Scientist: How does a binder grip a surface where exposed hydrophobic side chains on strands lie beside loops carrying both positive and negative charges?

Colleague: It has to cover nonpolar surface without depriving polar groups of hydrogen-bond partners. That is the problem posed by this target, a CENP-V/GFA domain-containing protein from Alphaproteobacteria. All the structures here are computed, and the binding effects are predicted from them rather than measured.

Scientist: The target sequence is: MSTRPIHEGGCLCGQVRYSFAGDPLLVAVCHCRNCQKQSGAPFSLVGAVADADYAESGETRVFVDHGESGAAVDRHFCPQCGSPIRSMAAALPGLTIVKMGTLDRPDQWPPVLEAYCDSAAQWMPALAQQRFPRSNIEA

The starting design, a helical minibinder of 67 residues, is: GNLSKETQSHIIRLLAYFLDPESDSPEARKERKKGEKALKELKKRLENAPEDMTPRDALNLFLRLYN

Structure prediction before any mutation:
Amino acid sequence: MSTRPIHEGGCLCGQVRYSFAGDPLLVAVCHCRNCQKQSGAPFSLVGAVADADYAESGETRVFVDHGESGAAVDRHFCPQCGSPIRSMAAALPGLTIVKMGTLDRPDQWPPVLEAYCDSAAQWMPALAQQRFPRSNIEA
Amino acid sequence: GNLSKETQSHIIRLLAYFLDPESDSPEARKERKKGEKALKELKKRLENAPEDMTPRDALNLFLRLYN
């Protein structure tokens, strides 16, 4: 068995660094309003990786949020520069939801689906063929 | 294998969240049943997945089954 490639990223100021092994299990666009506010963009590009494949150094701060279902979503960000890094959803135990725009090479995986498209900015083009109006996942 | 049982379980769980809309309208129930059928077939296909199937390949397979 060959080793899986390692992918690295981090926050704007560099004090948070992370890595994960192998391909993300899912890359998706989330249009929910919480993702819009947290990212400061009209959507968030997220990738799901197993906790076992993810490693991080530096210090994140957590904003405890809740999805439309009421389930907790812990949003980790760099307290020094504000970069959102990852979300930990209670509904998705064992998974780290990486903010894919923070990768050192952020253009590797286009999204395969879009969630919460009912909340998408009306001027946004489709970014993936599969679009869902709502989702239980709020990364 | 490349898609370990643990990885398959993660993929199935992720997809199940997209298949469970909050609405109970006739349209939502139809979409839910379509998604459940596709997910059941995906589980079957993953048991026999080629050794080089990636998680992205599995997601694209699901989308073909769903549509």

Each step makes a substitution in the binder and is compared with the running best, initially this design. What does Leu63Gly do?

Colleague: Leu63, in helix 3, rests against target Gln130. With glycine, the modelled interaction is about as strong. Gly63 only grazes Gln130, which suggests that the leucine contact contributes little. A tie leaves the running best in place, so leucine stays.

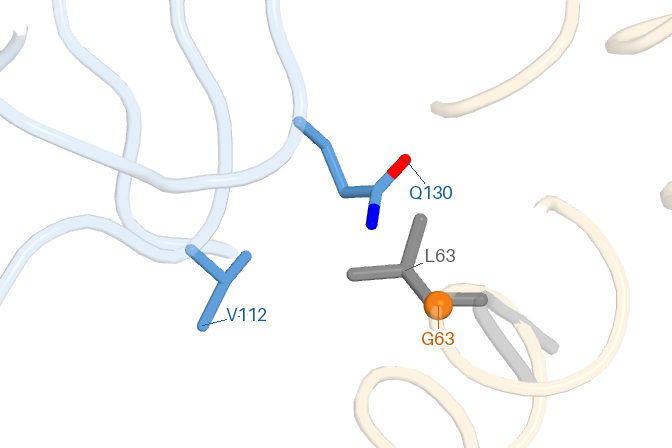
Leu63Gly near target Val112 and Gln130, with the old side chain gray, the new residue orange and target residues blue. Throughout, dashed lines are the polar contacts of just the one model drawn; the discussion ignores those that don't recur across predictions.

Scientist: What about Thr54Lys?

Colleague: Thr54 sits in a binder loop and just brushes target Asp23. The predicted strength is essentially unchanged. Lysine also makes only glancing contact, so the opposite charges apparently never settle into a useful pair.

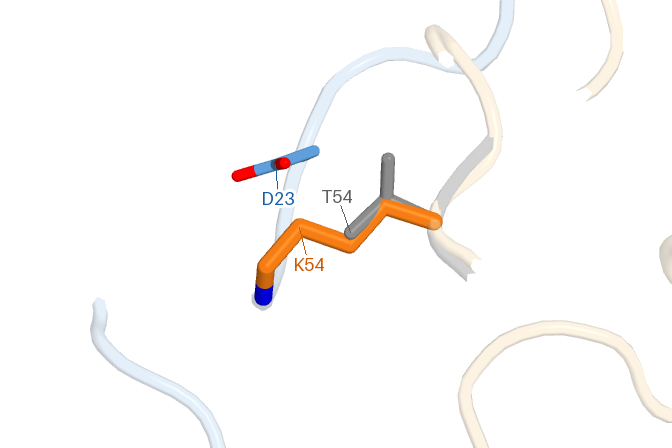
Thr54Lys beside target Asp23.

Scientist: And Tyr17Leu, in helix 1?

Colleague: Tyr17 lies against target Ala91, Leu92, Asn136 and Ile137. The modelled interaction holds steady. Leucine loses Ala91 but keeps the others, and its backbone hydrogen-bonds to that of Asn136. A smaller hydrophobic side chain seems able to do much the same job.

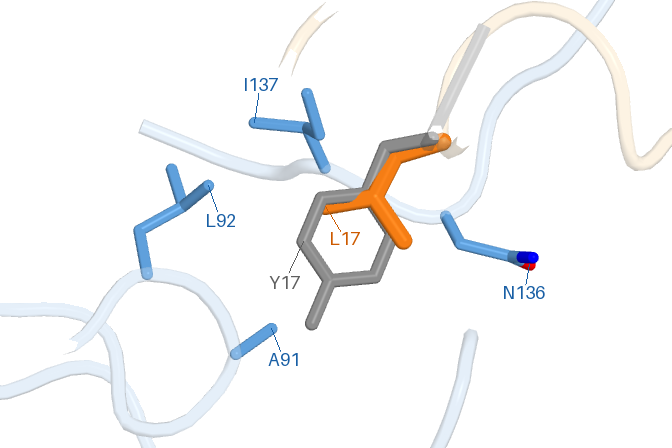
Tyr17Leu with target Ala91, Leu92, Asn136 and Ile137.

Scientist: How does Arg56Ser fare?

Colleague: Arg56, in helix 3, touches target Pro110 and Val112 and hydrogen-bonds to the Pro110 backbone. The prediction is about the same. Serine has no lasting target contact, and binder Glu22 also loses its salt bridge to target Arg134. These links may be worth little here, perhaps because water competes for them.

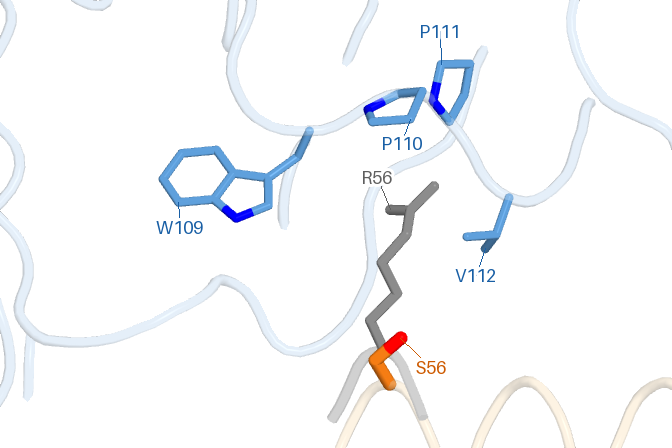
Arg56Ser near target Trp109, Pro110, Pro111 and Val112.

Scientist: What happens with Thr54His?

Colleague: The threonine again starts at the fringe of target Asp23, and the modelled interaction stays level. Histidine contacts and hydrogen-bonds to Asp23. Binder Arg56 leaves target Pro110 for a salt bridge with Asp23, while binder Arg13 reaches target Pro93. The gains and losses may cancel.

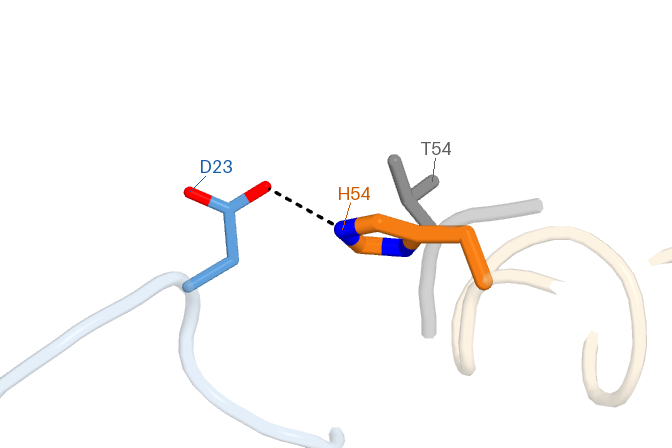
Thr54His beside target Asp23.

Scientist: What does Leu14Trp change?

Colleague: Leu14, in helix 1, nestles among target Leu25, Leu26, Ala48, Leu92 and Leu95. The modelled interaction gets weaker, so leucine stays. The variant cannot be placed reliably on the target, leaving its contacts unknown. Tryptophan is probably too bulky for this hydrophobic pocket.

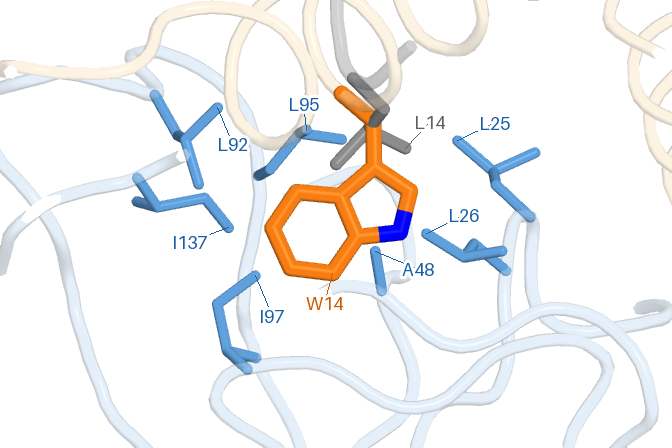
Leu14Trp among target Leu25, Leu26, Ala48, Leu92 and Leu95.

Scientist: And Tyr66Gln?

Colleague: Tyr66, at the end of helix 3, leans on target Gln130. Predicted binding weakens, and no dependable bound arrangement emerges. The ring may supply a broad contact face or support the binder's fold, but its modest contact does not settle the reason.

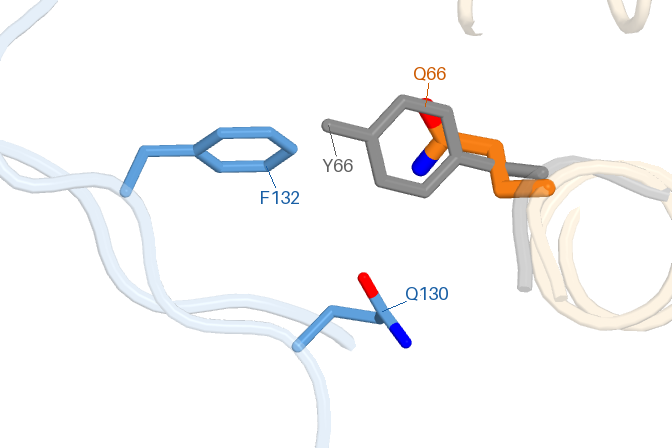
Tyr66Gln near target Gln130 and Phe132.

Scientist: What about Leu63Phe?

Colleague: The leucine touches target Gln130, and replacing it makes no appreciable difference to the modelled interaction. Phenylalanine keeps that contact and adds target Leu113, but binder Tyr66 comes off Gln130. It appears to trade one contact for another.

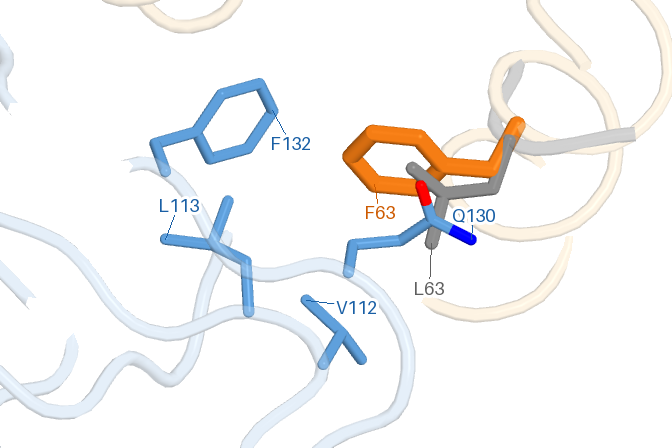
Leu63Phe with target Val112, Leu113, Gln130 and Phe132.

Scientist: And Leu63Tyr?

Colleague: Starting from the same leucine against target Gln130, the prediction is another tie. Tyrosine touches Gln130 and target Val112, hydrogen-bonding to the latter's backbone. The binder shifts, bringing its Arg13 to target Pro93 and its Phe18 to target Ala28, while its Arg56 leaves target Pro110 and its Tyr66 leaves Gln130. Since glycine and both rings fare like leucine, position 63 looks permissive.

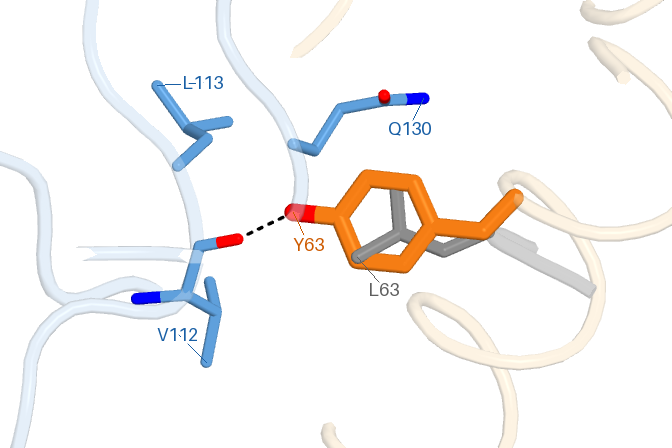
Leu63Tyr with target Val112, Leu113 and Gln130.

Scientist: How does Phe18Arg fare?

Colleague: Phe18, in helix 1, meets target Leu26, Leu113, Ser135 and Ile137. Arginine makes the modelled interaction weaker. Only the Ser135 contact survives, and binder Glu22 loses its salt bridge to target Arg134. A charged group is probably a poor match for this largely nonpolar patch.

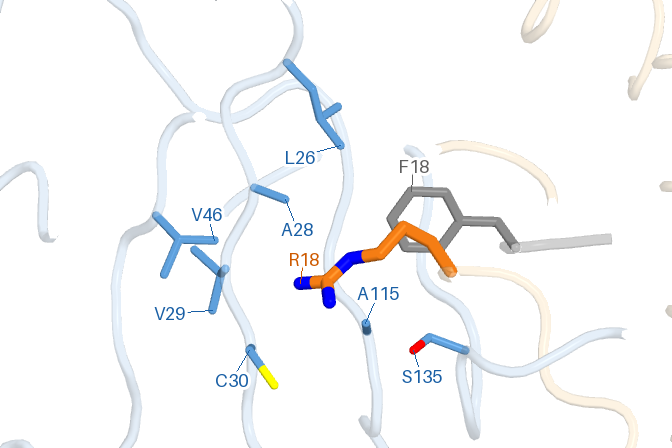
Phe18Arg near target Leu26, Cys30, Val46, Ala115 and Ser135.

Scientist: What happens with His10Val?

Colleague: His10, also in helix 1, lies across target Leu25, Gly94 and Leu95. The result is a weaker predicted interaction, with no trustworthy placement of the binder. Valine may be too short to span that surface, and its branching near the backbone is also unfavorable in a helix.

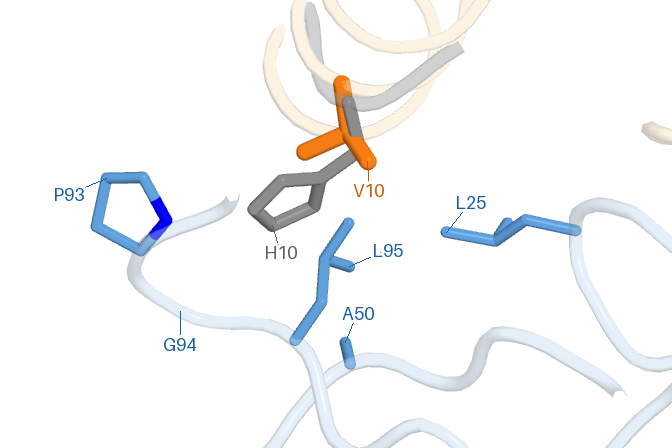
His10Val near target Leu25, Gly94 and Leu95.

Scientist: And Leu59Lys?

Colleague: Leu59 reaches from helix 3 to target Leu26. The modelled interaction weakens. The bound geometry is too uncertain to read, but pressing a charge against leucine would plausibly cost hydration with nothing in return. The starting design remains the running best.

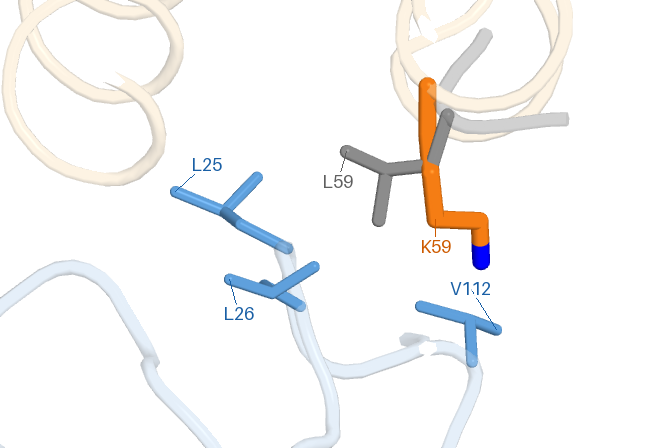
Leu59Lys near target Leu25, Leu26 and Val112.

Scientist: What does Asp20Ile do?

Colleague: Asp20, in the loop after helix 1, hydrogen-bonds through its backbone to target Asn136. The modelled interaction gets stronger, and this becomes the running best. Isoleucine itself only skims target Arg134, but the binder repositions. Its Tyr17 gains target Ala89 and a backbone hydrogen bond to Arg134, and its Arg13 meets target Pro93.

In exchange, binder Phe18 leaves target Leu113, binder Glu22 loses its salt bridge to Arg134, and binder Arg56 loses its hydrogen bond to target Pro110. The benefit probably comes from the new seating more than from any contact of the isoleucine.

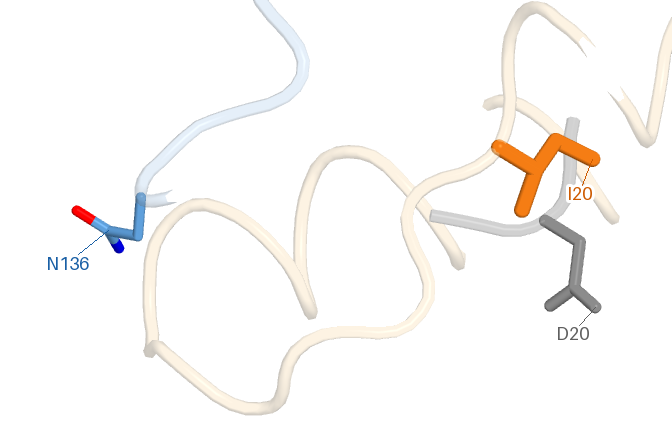
Asp20Ile beside target Asn136.

Scientist: With that carried forward, what about Glu22Asp?

Colleague: Glu22, in the same loop, now touches target Ser69. Shortening it weakens the predicted interaction, so glutamate stays. Aspartate sits close to target Glu68, suggesting repulsion between like charges. Binder Phe18 also loses its contact with target Val46, and both it and binder Glu31 lose hydrogen bonds to target Arg134.

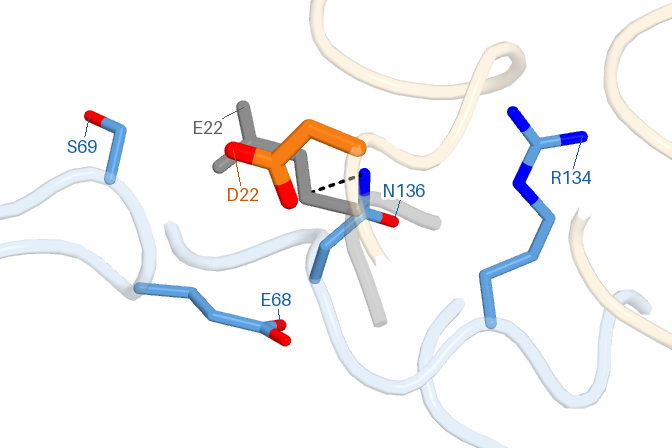
Glu22Asp with target Glu68, Ser69, Arg134 and Asn136.

Scientist: And Phe18Tyr?

Colleague: In the running best, Phe18 contacts target Leu26 and Val46, and its backbone hydrogen-bonds to target Arg134. Tyrosine strengthens the modelled interaction and is kept. It retains Val46 and the hydrogen bond, and exchanges Leu26 for target Cys30 and Ala115. Binder Leu19 also reaches Ala115, and binder Glu22 gains contact and a backbone hydrogen bond with target Glu68, though binder Glu31 loses its bond to Arg134.

Unlike arginine, tried on the starting design, tyrosine adds reach while keeping an uncharged ring, which may let it fill this patch more fully.

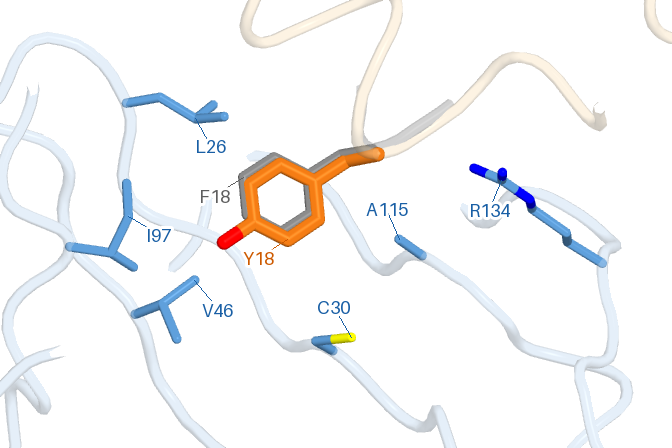
Phe18Tyr among target Leu26, Cys30, Val46, Ala115 and Arg134.

Scientist: How does Gly35Ile fare?

Colleague: Gly35, in helix 2, has no persistent contact with the target. Predicted binding gets stronger, so the substitution joins the running best. Isoleucine makes no lasting contact either. Elsewhere, binder Tyr18 gains target Leu26 and binder Tyr66 gains target Gln130. Binder Arg13 and Pro21 leave target Pro93 and Arg134, respectively, and binder Glu22 loses its hydrogen bond to target Glu68.

These changes do not clearly explain the result. Replacing a flexible glycine may steady the helix or improve the binder's internal packing.

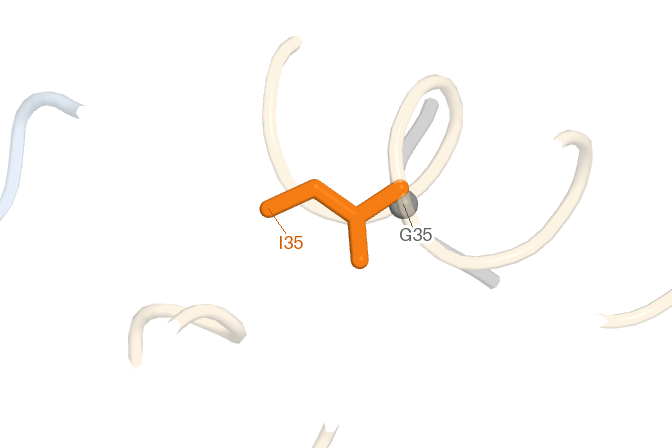
Gly35Ile, with no target residue close enough to be drawn.

Scientist: What happens with Leu59Ile?

Colleague: Leu59 now rests against target Leu26 and Val112. The modelled interaction is much the same, and leucine stays. Isoleucine keeps both contacts. Taken with the earlier lysine, this suggests that nonpolar character matters more here than exact shape.

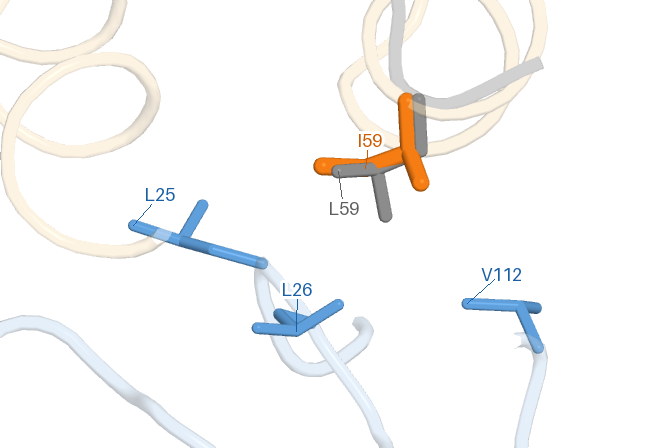
Leu59Ile near target Leu25, Leu26 and Val112.

Scientist: Which design is best overall?

Colleague: The one carrying Phe18Tyr/Asp20Ile/Gly35Ile. Its modelled interaction is far stronger than the starting design's, and its interface is predicted with confidence. Its sequence is: GNLSKETQSHIIRLLAYYLIPESDSPEARKERKKIEKALKELKKRLENAPEDMTPRDALNLFLRLYN

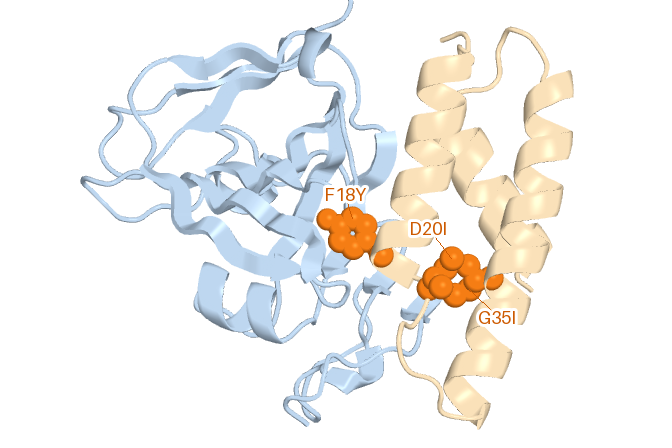
The whole final complex, with the target pale blue, the binder pale orange and the side chains of Phe18Tyr/Asp20Ile/Gly35Ile as orange spheres.

Scientist: So what does this target want from a binder?

Colleague: The predictions favor a closely fitted, largely nonpolar face on helix 1. Binder His10 spans target Leu25, Gly94 and Leu95, and binder Leu14 fills the neighboring pocket. Position 17 covers target Leu92, with tyrosine or, in the starting design, leucine. Position 18 prefers tyrosine, against target Leu26, Cys30, Val46 and Ala115. The backbones of binder residues 17, 18 and 20 hydrogen-bond to target Arg134.

On helix 3, the predictions favor leucine or isoleucine at 59, and tyrosine over glutamine at 66, beside target Gln130 and Phe132. They also favor glutamate at binder position 22 and isoleucine at 20 and 35, where the help is probably indirect. Binder positions 54, 56 and 63 look tolerant in the starting design, and new hydrogen bonds at 54 and 63 bring no predicted gain.

What the predictions disfavor in the binder is tryptophan's bulk at 14, a short branched valine at 10, positive charge at 18 or 59, and an aspartate at 22 that holds its charge near target Glu68.